Our target is an FAD-binding FR-type domain-containing protein from Actinomycetes, with this sequence: MELLHAQPESFMRDFYATVFAHDFQLRKRFPTFTDRRTVRYARGLIYFLETIDQATPHPEQLDGVMEFLSQLGRDQRKHQFTDADYHIMAIALRDTFARLMPFQWSADLDAALLSSFEHAIDVMQTAASAETTPPVYLGNVMEVQRLTRDIAVIRLQTDPPIDYLPGQYMSVQIPQCPGTWRYLSATIPANPDGYLEFHVRALEHGYFSTQVVQTTRPGDQWILSNPHGNLQVSGERPVCMIARNVALAPMRCILLDLVQTGKNNPLVDVYYGTRYPGELFDAATLANIQAANPWLIAHICAEKDSDPWWLRDAPPLPPNLLLRRGNPLELAVADGCVHDREILVGGGPQIVQQAVANLPRLGINLADIHHDPLD

We start from this 70-residue minibinder: MERFEFKDGSSADVVVDPLGYLWIFAEKPLSEENVDELIDFLEREGLIAWFFREELRRPKYDNGQYYWYF

Folding the sequences together gives this model.
Amino acid sequence: MELLHAQPESFMRDFYATVFAHDFQLRKRFPTFTDRRTVRYARGLIYFLETIDQATPHPEQLDGVMEFLSQLGRDQRKHQFTDADYHIMAIALRDTFARLMPFQWSADLDAALLSSFEHAIDVMQTAASAETTPPVYLGNVMEVQRLTRDIAVIRLQTDPPIDYLPGQYMSVQIPQCPGTWRYLSATIPANPDGYLEFHVRALEHGYFSTQVVQTTRPGDQWILSNPHGNLQVSGERPVCMIARNVALAPMRCILLDLVQTGKNNPLVDVYYGTRYPGELFDAATLANIQAANPWLIAHICAEKDSDPWWLRDAPPLPPNLLLRRGNPLELAVADGCVHDREILVGGGPQIVQQAVANLPRLGINLADIHHDPLD
Amino acid sequence: MERFEFKDGSSADVVVDPLGYLWIFAEKPLSEENVDELIDFLEREGLIAWFFREELRRPKYDNGQYYWYF
């Protein structure tokens, strides 16, 4: 336990090396090493070990571990691991601990850890085998629309269609980045024809997003996970949506679903913001929804007054939306649109931290603030 | 949200959000003593926090505030 606390990256590298020594073919299905991923795996392992180490675990902790393992098993379906593959992983974990704790190692500890790892795997595989959907979907890229040098709309079709809820995301693997999975949120509701749309912004130092924007072509085949995430609206309370740039995507999906299926929708204010005015490519969509749907009030903003040279060809903003200066969270707060609302926040760790830090200080219930995973 | 005061008179805010992220906000970087105190506090509150001791030495910064999330 203490070694894992102090050196999670070293532990995970040794674990991967041990797995590959047992079966080199597993290298094709394992993700590439990253510092954030290493810390997450180590955290999950520690949580599991500390929970099962309790003589009388609290029922809520045990239920939490079981649901964590079940969800992990469902998510790992995209890697298509066999029973033999999971057995190798359990042995590799045991072997890695044994190498790092040679003086504390006993036959009793060995048997207890291996039994615990095998039990965890059984929970994961039970949950995975209960799923009736395919482990992955193949998406055929139908159209790529490059709106700016850094922003693309990718339209795909899957067969069978992915049955996702509005606000959900999928893990996506592209052929340019084999072994790398990234979350992308659907921008349109699920439909029987299997059409999907993603909005992607090329991130500084982001290889996956840059490859998507720069190199994707019609005819490319993407690999998509089953849908994940719980970003949603109840349909019963007023909503405040706070979105920077392409993080509008899951909220756009929710809005279009409310247009199609909602009855007596509650008030929704959407604050859509970017750094530069020319990046507000989806303002026209919000303007059109607002014009036909009195329950939606759209607010657009930019942090800067003017566009740099590479945005000079951006389309004009809709005349029925007033461009404001600032970030979308600050404007929502200034307008008082955060009180007594379901609040959805998207735009990366910076804007999410601002919401989590500042909204409770205004009396906002933390339970009303919703966001997607940040990594 | 809970405000934790360190022995040196500085403080940090600790938040667990509905998605399960642990957030820590502070006006100053944490000293080694601050980190020890904070980890002891979080673990007494039932949060599993000890494994990100090194990450507490590497804050992110925005708009006058140091922050971490886990």

The site spans both ends of the target chain. One side offers helices bearing Arg36, Val39, Arg43 and Ile46; the other offers a helix bearing Gln353 and Val356, followed by a tail that includes His371 and Leu374. The binder meets them mainly with its strands and loops. Everything we say about structure and binding comes from computation, and none of it has been measured.

Each candidate is built on, and compared with, the best design so far, which we call the baseline.

We begin with two loop swaps, proline 18 to asparagine and alanine 49 to histidine. Pro18 rests against the target's Leu366 and Ala367, while Ala49 has no lasting contact. The pair is computed to be favorable and becomes the baseline. Asn18 hydrogen-bonds to the target's His370 and the backbone of Ala367, and His49 lies against its Tyr47. An amide can donate hydrogen bonds where proline cannot, though either swap could account for the gain.

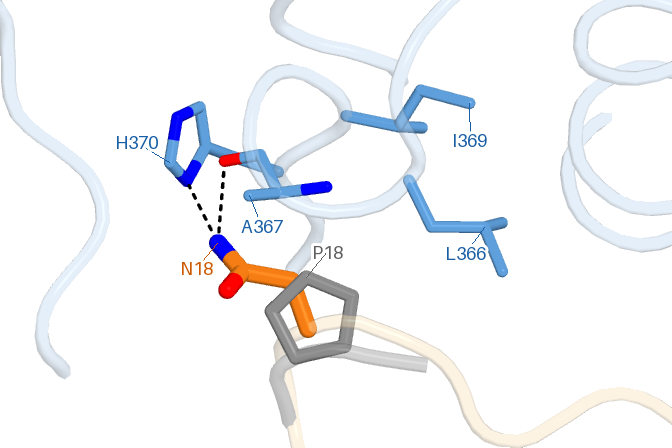
Proline 18 to asparagine near the target's Ala367 and His370, with the old side chain gray, the new one orange and target residues blue. In every panel, a dashed line is a polar contact in that particular model; the discussion ignores those that don't recur across predictions.

Next comes phenylalanine 52 to glutamine, replacing a loop residue that sits against the target's Val39 and Arg43. This is computed to be strongly unfavorable. Gln52 keeps neither contact, probably because a flexible polar side chain is a poor substitute for a ring covering valine and the hydrocarbon stem of arginine.

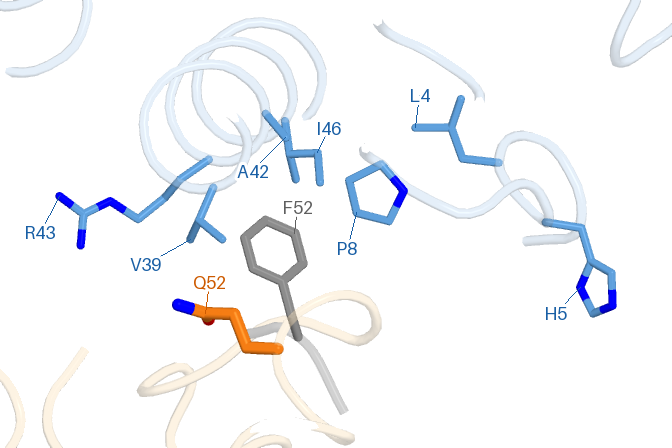
Phenylalanine 52 to glutamine, with target residues including Val39 and Arg43.

On the second strand, we take valine 15 to alanine. The valine nestles against the target's Val356 and Leu366. The computed effect is neutral, and the baseline stays. Ala15 only grazes Leu366, which suggests that the valine's packing contributes little.

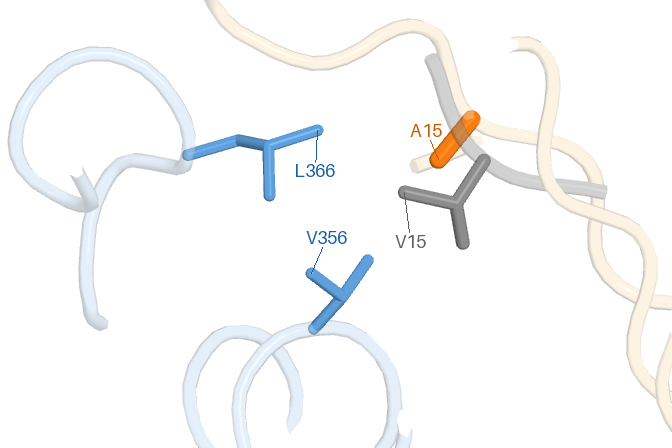
Valine 15 to alanine beside the target's Val356 and Leu366.

Now consider methionine 1 to tyrosine with phenylalanine 70 to aspartate. The binder's Met1 touches the target's Ala357, and its Phe70 just brushes Arg43. Together they are computed to be strongly unfavorable. Tyr1 finds no stable partner, while Asp70 forms a salt bridge with Arg43. That bridge does not rescue the candidate, and we cannot tell which swap does the harm.

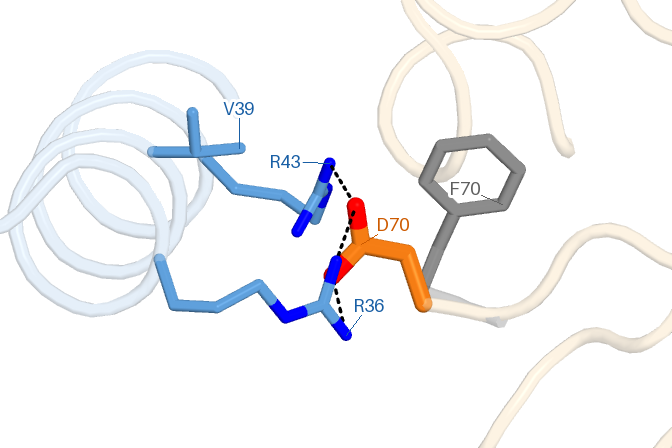
Phenylalanine 70 to aspartate near the target's Arg36, Val39 and Arg43.

In the binder's second helix, we change arginine 53 to isoleucine. The arginine has no persistent target contact. The swap is computed to be unfavorable. Ile53 makes none either, but the binder's Trp50 loses its packing against the target's Ile46, so the effect may be indirect.

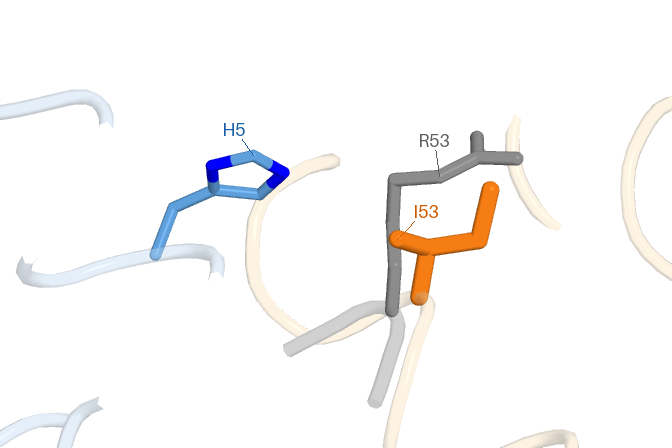
Arginine 53 to isoleucine, shown with the target's His5.

At the same position, we try arginine 53 to tyrosine. This time the computed result is essentially unchanged, and we keep arginine. Tyr53 skims the target's His5, and the binder's His49 reaches Glu50. Positive charge is apparently dispensable here, though the contacts do not settle why isoleucine fares worse.

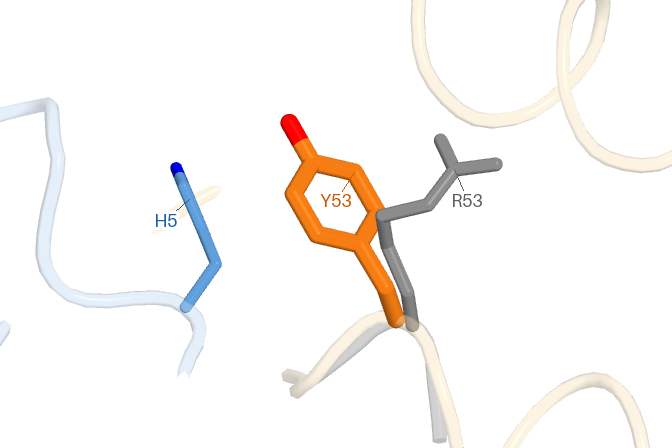
Arginine 53 to tyrosine, shown with the target's His5.

Another candidate combines histidine 49 to alanine with tyrosine 67 to phenylalanine, on the fifth strand. The old residues lean on the target's Tyr47 and Gln353, respectively. The combination is computed to be unfavorable. Both contacts survive and Phe67 adds Gln350, but the binder's Trp50 again lets go of Ile46. The cost could come from losing either the histidine ring or the tyrosine hydroxyl.

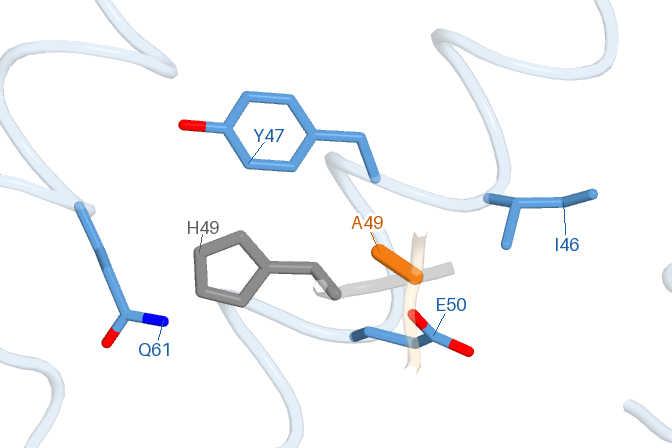
Histidine 49 to alanine, with target residues including Ile46, Tyr47 and Glu50.

We then pair asparagine 18 to isoleucine with tyrosine 67 to tryptophan. Asn18 hydrogen-bonds to the target's Ala367 and His370, and Tyr67 lies on Gln353. These swaps are computed to be highly unfavorable. No reliable binding arrangement emerges, so we have no new contacts to read. Lost hydrogen bonds and an oversized ring are both plausible causes.

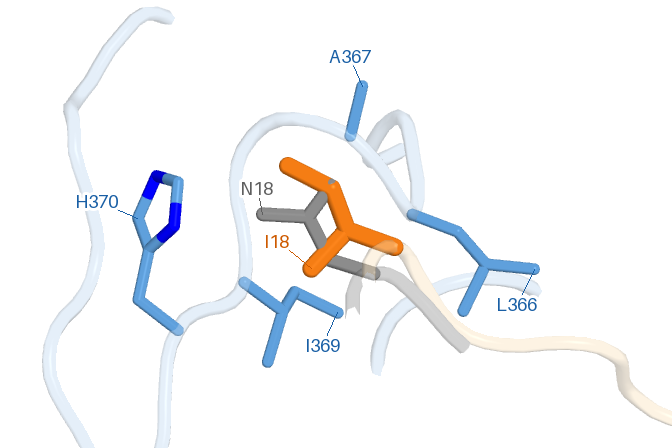
Asparagine 18 to isoleucine, overlaid on the earlier design's pose near the target's Ala367 and His370.

Our next swaps are glycine 20 to arginine, on the third strand, and phenylalanine 51 to aspartate, in a loop. Neither old residue holds a target contact in the baseline. The candidate is computed to be favorable, and we carry both swaps forward. Arg20 lightly touches the target's Arg43, Asp51 has no settled partner, and the binder's Trp50 gains Ala42, while a few other contacts fade. Replacing an idle hydrophobic ring may help, but the contacts offer no clear explanation.

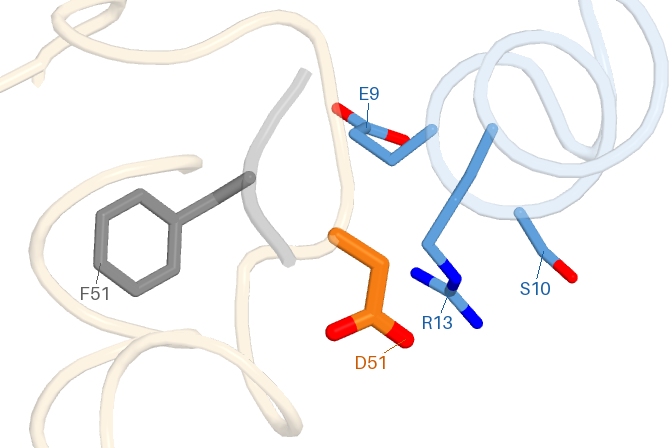
Phenylalanine 51 to aspartate, with the old binder overlaid on the new pose, near the target's Glu9, Ser10 and Arg13.

Now we take tyrosine 67 to leucine by itself, removing the ring that lies on the target's Gln353. The change is computed to be severely unfavorable. The binder adopts a different pose, with Leu67 faintly touching the target around Val259 and Asn288. The tyrosine probably helps seat the binder at its original site.

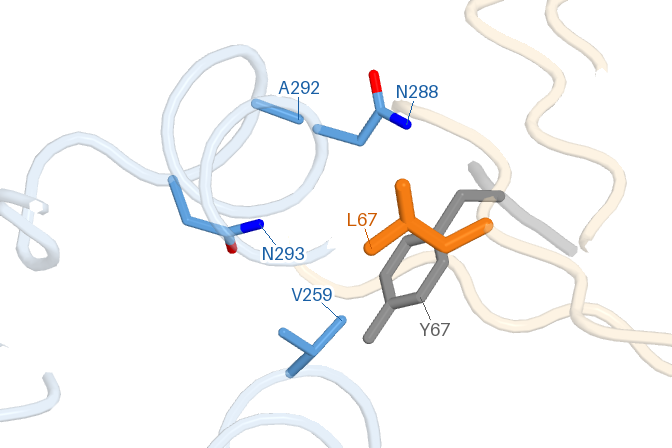
Tyrosine 67 to leucine, with the old binder overlaid on the new pose, near the target's Val259, Asn288, Ala292 and Asn293.

On the fourth strand comes lysine 60 to aspartate. The lysine's positive charge sits close to that of the target's Arg36. This reversal is computed to be favorable and joins the baseline. Asp60 forms a salt bridge with Arg36, presumably turning repulsion into attraction. Elsewhere, the binder's Asp51 gains a backbone hydrogen bond with the target's Ala6.

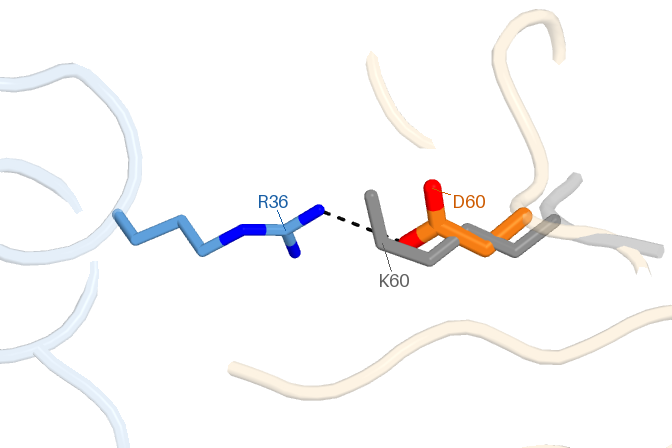
Lysine 60 to aspartate beside the target's Arg36.

We turn to tyrosine 69 to glutamate, on the fifth strand. Tyr69 hydrogen-bonds to the target's Arg36 and fits against it, Pro349 and Leu374. The swap is computed to be strongly unfavorable. Glu69 makes a salt bridge with Arg36 but gives up the packing, so charge pairing seems unable to replace a ring that links both ends of the target chain.

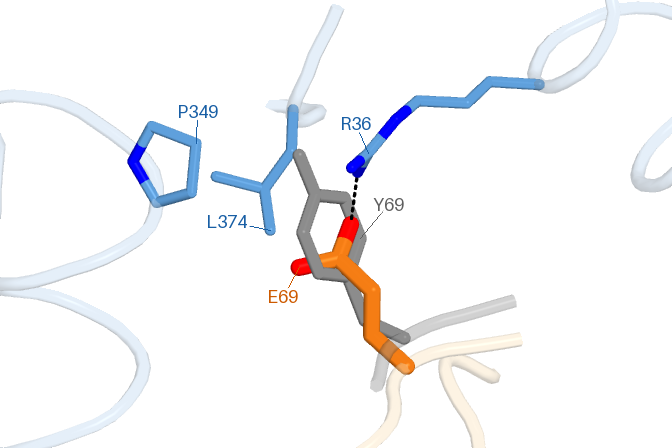
Tyrosine 69 to glutamate among the target's Arg36, Pro349 and Leu374.

Back in the second helix, we change glutamate 55 to leucine. Glu55 touches the target's Val39 and lies near the like-charged Glu9. Leucine is computed to be favorable, giving us a new baseline. It packs against Pro8 and Val39, and the binder gains contacts with the target's Leu3, Leu4 and Gln7. The likely benefit is relief of repulsion plus a better match to a nonpolar patch.

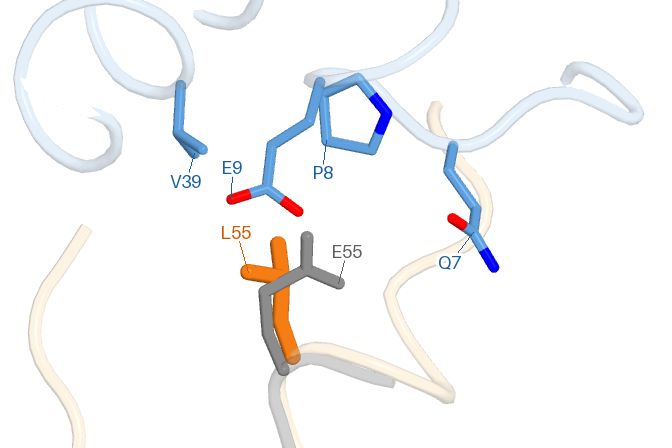
Glutamate 55 to leucine near the target's Gln7, Pro8, Glu9 and Val39.

Then there is tyrosine 69 to leucine, replacing the residue that engages the target's Arg36, Pro349 and Leu374. It is computed to be deeply unfavorable. The binder shifts to another pose, where Leu69 has no consistent contact. Taken with the glutamate result, this suggests that neither charge nor hydrophobicity alone matches tyrosine's broad ring and hydroxyl.

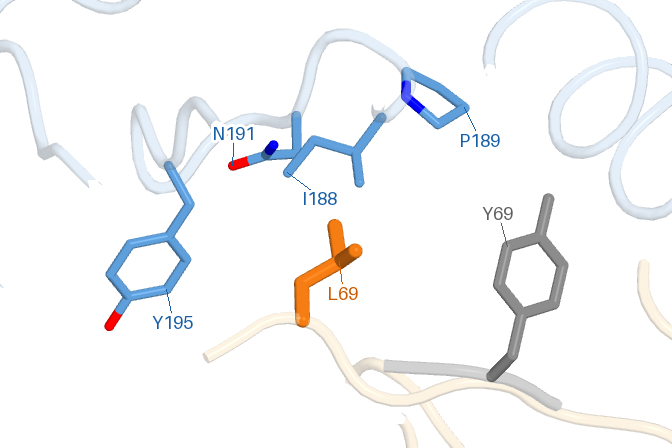
Tyrosine 69 to leucine, with the old binder overlaid on the new pose, near the target's Ile188, Pro189, Asn191 and Tyr195.

The best design overall therefore carries Asn18, Arg20, His49, Asp51, Leu55 and Asp60. It is computed to be far more favorable than the start, with a confidently predicted interface, and its sequence is: MERFEFKDGSSADVVVDNLRYLWIFAEKPLSEENVDELIDFLEREGLIHWDFRELLRRPDYDNGQYYWYF

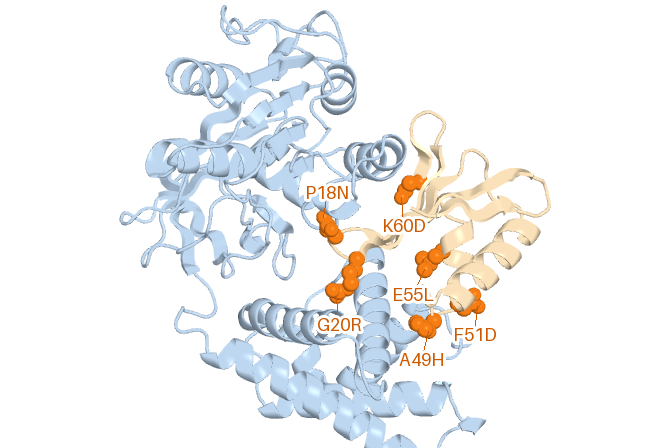
The whole final complex, with the target pale blue, the binder pale orange and side chains that differ from the start as orange spheres.

So what does this target want? The predictions favor keeping the binder's aromatic anchors: Phe52 by the target's Arg43, Tyr67 on Gln353, and Tyr69 between Arg36, Pro349 and Leu374. The binder's Tyr21, Trp23, Phe25 and Trp50 also pack broadly in the model, though no swap tests them.

Around that core, the predictions favor an acid at binder position 60, facing the target's Arg36, and a hydrophobic side chain at 55, against Pro8 and Val39. Hydrogen-bonding Asn18 and His49 are supported as a pair, as are Arg20 and Asp51. Position 15 tolerates alanine, and 53 accepts tyrosine but fares worse with isoleucine. The predictions argue against placing like charges near the target's Arg36 or Glu9, and against trading an anchoring ring for a smaller side chain, even one that gains a salt bridge.